Side-chain changes in an antibody Fv against a Nocardioides DUF1579 protein

The surface covered by the antibody Fv consisted of several strands and adjoining loops of a DUF1579 domain-containing protein from Nocardioides, together with that protein's amino terminus. All structures and binding outcomes described here were computed, and none was measured.

The target sequence was: MVDLTALPPGLYRGTVSGEESGDCQCRIEVRRLTEHALSLDYEAVGLDGLQHVEHTIVTSSALHVTAGEFPDVVTFRMSATGQYVADGAPFPMEIHAGWDGGSLTWAWHWAVPGEDLREKSRATTRPVR

The starting Fv was: VH: QVQLQESGPGLVKPSETLSLTCTVSGFSVGSFHSHWVRQAPGKGLEWLGVIFSNGSTQYNTPFTSRLTISVDTSKNQFSLKLSSVTAADTAVYYCARIDKYLLGHWGQGTLVTVSS VL: EIVLTQSPDFQSVTPKEKVTITCRASQSISTYLHWYQQKPDQSPKLLIKHASTLLSGIPSRFSGSGSGTDFTLTINSLEAEDAATYYCQQDGSETLTFGQGTKLEIK

This is the structural model for those sequences.
Amino acid sequence: MVDLTALPPGLYRGTVSGEESGDCQCRIEVRRLTEHALSLDYEAVGLDGLQHVEHTIVTSSALHVTAGEFPDVVTFRMSATGQYVADGAPFPMEIHAGWDGGSLTWAWHWAVPGEDLREKSRATTRPVR
Amino acid sequence: QVQLQESGPGLVKPSETLSLTCTVSGFSVGSFHSHWVRQAPGKGLEWLGVIFSNGSTQYNTPFTSRLTISVDTSKNQFSLKLSSVTAADTAVYYCARIDKYLLGHWGQGTLVTVSS
Amino acid sequence: EIVLTQSPDFQSVTPKEKVTITCRASQSISTYLHWYQQKPDQSPKLLIKHASTLLSGIPSRFSGSGSGTDFTLTINSLEAEDAATYYCQQDGSETLTFGQGTKLEIK
């Protein structure tokens, strides 16, 4: 598990792989908003242009996510088993995030009805100098 | 092979601190989330808390004032301290590790009796 | 805190019968509900994750269903080795909780 509020602000670049979008280039911009919050602005671009956009406000207790798939903000909270779990979602939906001081990973896990939860996409990025 | 083993005194006096250690092998304690669960004789399972791989903790509400879970990565161990114990704290104590299939690896458990 | 309430607390069952155990959550937990089996003098063993997914190596007579607040564990043809205590468990919140347990015995 990672403390995302400690992410260095700046631009991160890398790739994202996923079941539904294929391999894409990924950029994530991290900005400090307050002493208690960051923004994490995520874009994935593939061969056909912009594929996915997310905007996330990161606090010590939650991720507040907006994306094209959601009509409203979806809040993810850290569960006792160490995943950010969507609050009030009708099916399992999780964000698995990692920061090792040099690489930021951002993965969506969710379940198709009748199937088990599994990784649907994973972005692996590094800070740009 | 992943293994977890609880150790510590089997008898603790009322009002004292119950202290247990889980020694792990086959994985680094710092790479996983580490849990304590207990079971009073003839009763059900009760989750006590977790220490996450980043060192932060979450405790079950009744235990927030008495429970401390800590990790020693150099010894590949994590530990439980429960202060101000009473007879109600008599139980088998399990350490467990979360993997993608939840509490999939458990120690064999150790009985701790609180008695004068 | 999410309270899980199992029913029944205890059931004495003839081999080959179908057994149904229920678990009710005090608030919706989607499918973040898991089932464990505990035999005497053993650690708990995970049987079913995310309400309905059977773990590898678990006999197909076990099944699970449900979503939201109401969940069911079913044993379709009870065998003598299934005598155990069964627990539901949730991790859809900041805390992890277990149901109070259902003990199955063979007549």

Numbering runs sequentially along each chain and follows no antibody scheme. Binder residues are marked heavy or light, and all others belong to the target. Each step altered the working design, meaning the best design up to that point, and was judged against it.

The first step combined heavy Q58Y in CDR-H2 with light T31S in CDR-L1. The glutamine had grazed target M78, S79 and A80, and the threonine had only brushed P92. Predicted affinity was far lower. The variant could not be placed reliably on the target, and such faint original contacts did not explain so large a loss.

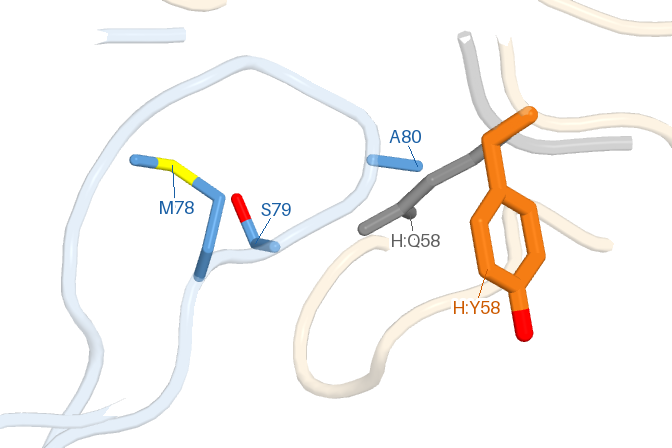
Heavy Q58Y beside target M78, S79 and A80, with the old side chain in gray, the new one in orange and the target residues in blue. Dashes in these pictures mark polar contacts in a single prediction; the discussion ignores those that don't recur across predictions.

The second step made heavy F52Y/S53R in CDR-H2 and light T53S in CDR-L2. Heavy F52 had rested against M1, A80 and G82, heavy S53 had hydrogen-bonded to the M1 backbone, and light T53 had lain against D116. This variant was expected to be a much weaker binder. No dependable complex emerged. An added hydroxyl and a long arginine may have crowded the target's amino terminus, although no single change could be blamed.

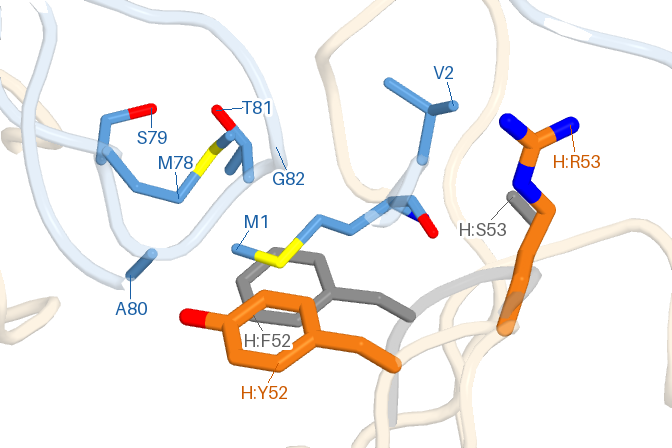
Heavy F52Y/S53R with target M1, V2 and M78 through G82.

In the third step, heavy F52R/S53G altered the same CDR-H2 pair, while light D91E lengthened a CDR-L3 residue that had touched and hydrogen-bonded to T81. Predicted binding was much weaker, with no trustworthy pose. A charge in place of the phenyl ring, a looser loop or an overlong partner for T81 could each have contributed.

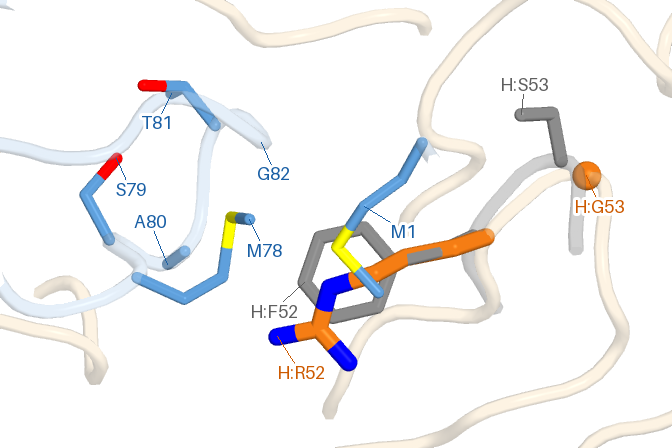
Heavy F52R/S53G laid onto the earlier design's pose, with target M1 and M78 through G82.

The fourth step, heavy N54D, changed only the CDR-H2 asparagine that lay against M1. Predicted affinity fell sharply, and the new contacts could not be established. Since aspartate has nearly the shape of asparagine, the added charge or the lost hydrogen-bond donor was the likely cost in this background.

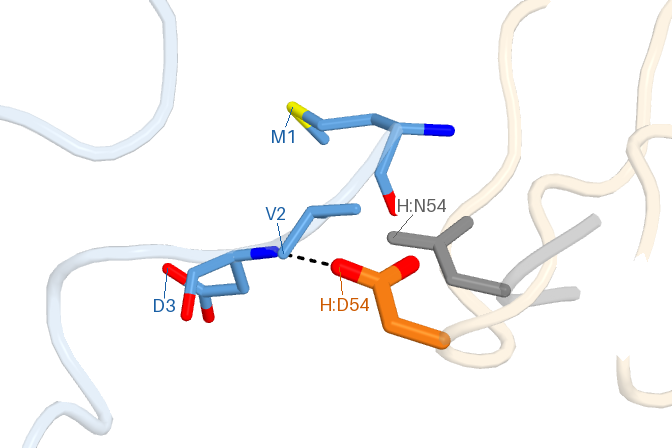
Heavy N54D next to target M1, V2 and D3.

Light Y32V, the fifth step, replaced a CDR-L1 tyrosine that had lain across target V85, P92 and E94 and hydrogen-bonded to the glutamate. The result was a far lower predicted affinity and an uncertain placement. Valine, short and without a hydroxyl, probably could neither span the nonpolar patch nor reach the carboxylate beside it.

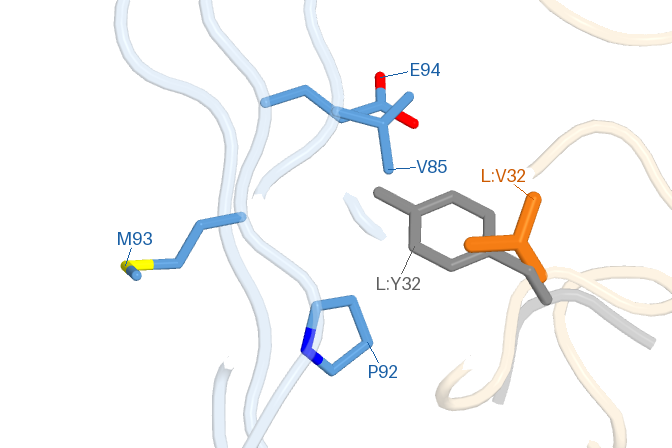
Light Y32V with target V85, P92, M93 and E94.

The sixth step joined heavy V50Y/F52V to light Y32W. Heavy V50 in CDR-H2 had just reached A80, heavy F52 had covered M1, A80 and G82, and light Y32 had occupied the patch around P92. Binding was predicted to be far weaker, and no pose was convincing. Rearranging bulk in CDR-H2 may have spoiled the fit around A80, and tryptophan lacks the tyrosine hydroxyl, but these effects were not separated.

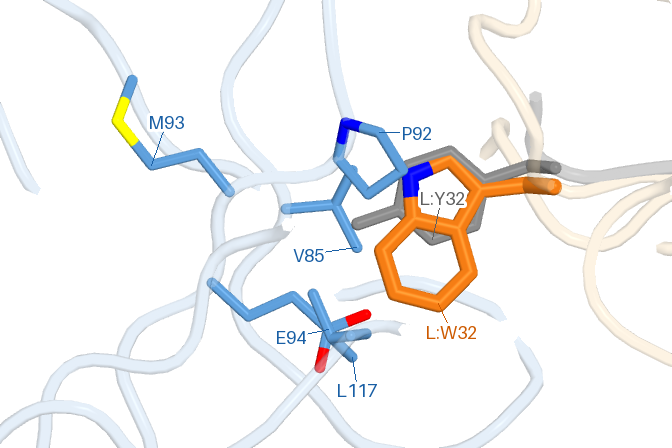
Light Y32W laid onto the earlier design's pose, with target V85, P92, M93, E94 and L117.

The seventh step brought together heavy H33N/N54D and light D91N. Heavy H33, in CDR-H1, and heavy N54 had both leaned on M1, while light D91 had bonded to T81. A much weaker binder was expected, and its contacts remained unresolved. Heavy N54D had been damaging alone and might have accounted for the loss, so little could be inferred about its companions.

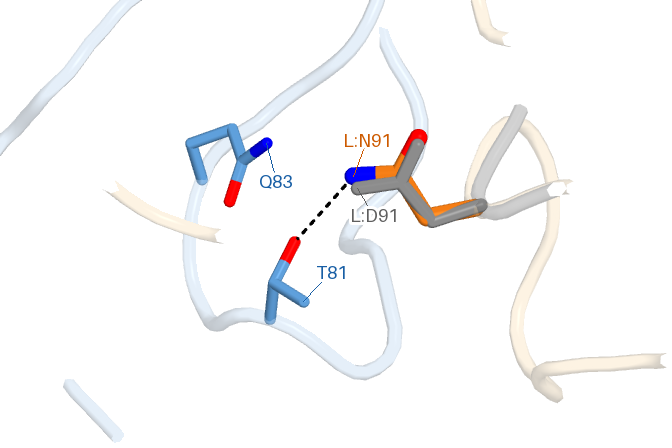
Light D91N near target T81 and Q83.

The eighth step, light E94D, shortened a CDR-L3 glutamate at the fringe of target M78, S79 and A80. Predicted affinity was much lower despite the conserved charge. No reliable complex was obtained, and the glutamate's marginal contacts offered no clear explanation.

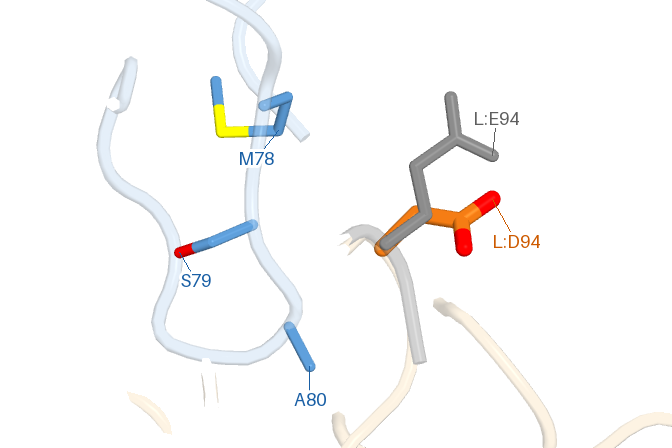
Light E94D beside target M78, S79 and A80.

In the ninth step, light D91P replaced the aspartate that bonded to T81. Predicted binding weakened greatly, leaving the pose in doubt. Proline has no polar side chain to offer the threonine hydroxyl, and its ring may also have distorted CDR-L3.

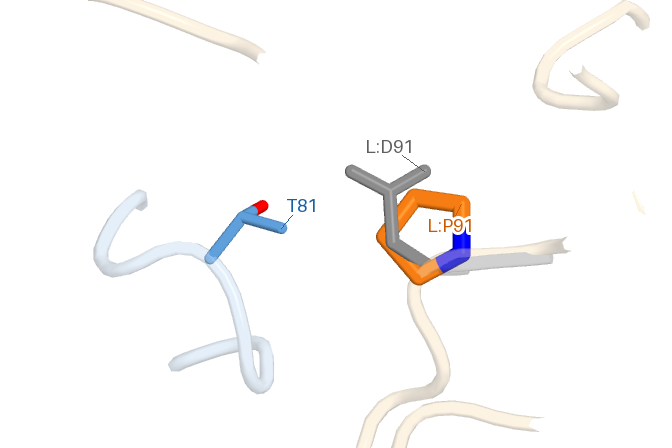
Light D91P laid onto the earlier design's pose, with target T81.

The tenth step, heavy F52D/N54H, changed two neighbors of M1, of which the phenylalanine had also met A80 and G82. The variant was expected to bind far more weakly, so the starting Fv remained the working design. There was no credible pose to inspect. A carboxylate would plausibly be a poor substitute for a ring on this nonpolar surface, though the histidine may have shared in the loss.

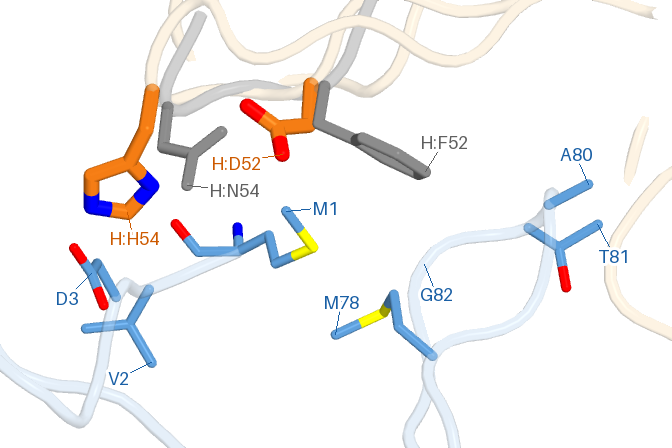
Heavy F52D/N54H laid onto the earlier design's pose, with target residues including M1, V2, D3, A80 and G82.

The eleventh step made light D91N/G92Y in CDR-L3. The aspartate had engaged T81, whereas the glycine had made no lasting contact. Predicted affinity was higher, and both changes entered the working design. Light N91 kept the contact and hydrogen bond with T81 and added a bond from its backbone to S79. Light Y92 settled against V85 and hydrogen-bonded to the G88 backbone. Elsewhere, heavy Y101 in CDR-H3 came against T81 and G82, and the light S93 backbone bonded to S79. The pair probably helped by covering more surface while preserving a polar partner for T81, but neither change was tested alone.

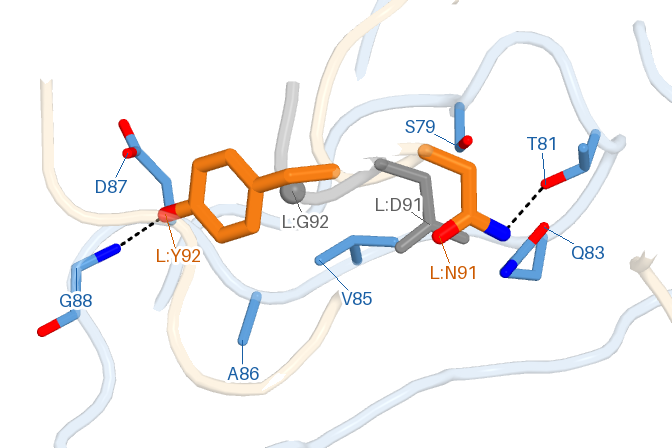
Light D91N/G92Y with target S79, T81, Q83 and V85 through G88.

The twelfth step introduced heavy N54D/Q58R/I98V. In the working design, heavy N54 now only skimmed V2 and D3, heavy Q58 had no persistent contact, and heavy I98 in CDR-H3 sat against T81. Predicted binding was stronger, and all three changes were carried forward. Heavy D54 rested on V2, heavy R58 hydrogen-bonded to the M78 backbone, and heavy V98 still met T81. Heavy H35 gained contact with A80 and a bond to its backbone. In exchange, light N91 lost its close packing with T81, and light S93 lost its backbone bonds to S79 and A80. Heavy N54D, harmful alone in the starting Fv, may have been tolerated because its surroundings had shifted, or its cost may have been outweighed by the other changes.

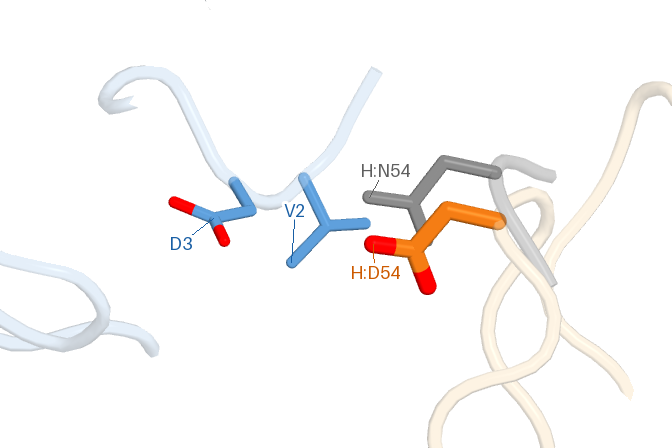
Heavy N54D beside target V2 and D3.

The thirteenth step paired heavy V50L, at a residue in glancing contact with A80, with light Y32S, at the tyrosine that still engaged target V85, P92 and E94. Predicted affinity dropped steeply, and neither change was kept. The binding geometry was unresolved. Loss of the tyrosine was the likelier cause, given the earlier result with light Y32V, although the leucine could not be excluded.

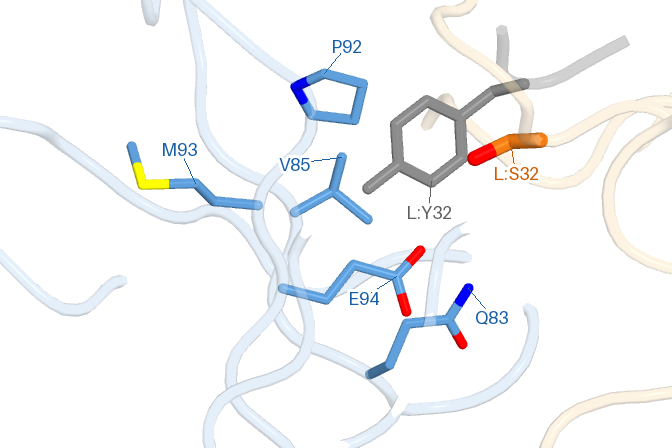
Light Y32S with target Q83, V85, P92, M93 and E94.

The fourteenth step, heavy D54I, replaced the aspartate resting on V2. This variant was expected to be a stronger binder and became the working design. The isoleucine lay against M1, V2 and D3, and heavy H33 and heavy F52 regained contact with M1. A branched nonpolar side chain probably suited the methionine and valine better, and it also removed a negative charge from the vicinity of D3.

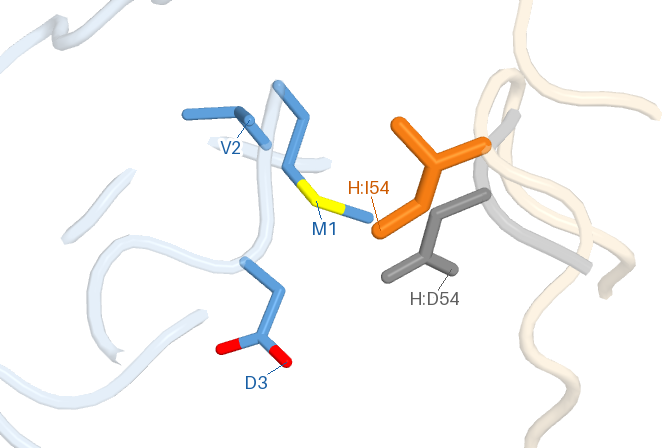
Heavy D54I with target M1, V2 and D3.

The best design overall thus carried heavy N54I/Q58R/I98V and light D91N/G92Y. Its predicted affinity was far higher than that of the start, and its interface was modelled with moderate confidence.

Its sequence was: VH: QVQLQESGPGLVKPSETLSLTCTVSGFSVGSFHSHWVRQAPGKGLEWLGVIFSIGSTRYNTPFTSRLTISVDTSKNQFSLKLSSVTAADTAVYYCARVDKYLLGHWGQGTLVTVSS VL: EIVLTQSPDFQSVTPKEKVTITCRASQSISTYLHWYQQKPDQSPKLLIKHASTLLSGIPSRFSGSGSGTDFTLTINSLEAEDAATYYCQQNYSETLTFGQGTKLEIK

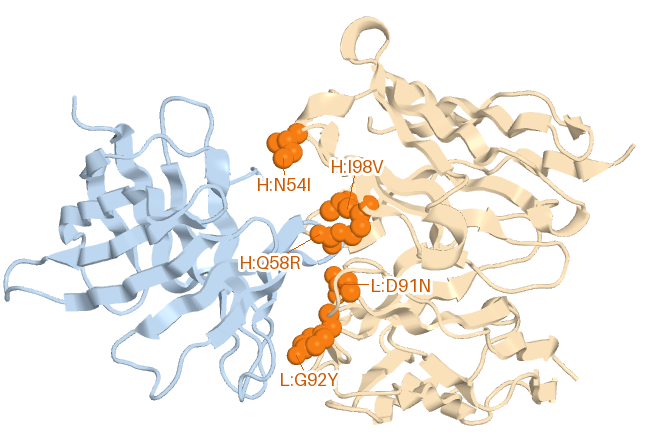
The whole final complex, with the target in pale blue, the binder in pale orange and the side chains that differ from the start as orange spheres.

Taken together, the predictions favored nonpolar cover for the target's amino terminus, supplied by isoleucine at heavy 54 alongside the rings of heavy F52 and heavy H33. Along M78 to G82 they favored a mixture of hydrogen bonds, from heavy H35, heavy R58, light N91 and the heavy Y101 backbone, and close packing, from heavy W47, heavy F52, heavy V98, heavy Y101 and light L96. Around V85, tyrosines at light 32 and light 92 each offered both a ring and a hydrogen bond. Target D116 was met by a salt bridge from light K49 and a hydrogen bond from light H50, although neither position was varied.

The predictions disfavored a small side chain at light 32, proline at light 91 and shortening of light E94. Aspartate at heavy 54 depended on its background and was inferior to isoleucine. Every variant that replaced heavy F52 also had much weaker predicted binding, though always in company with other changes, which made retaining that ring the cautious choice.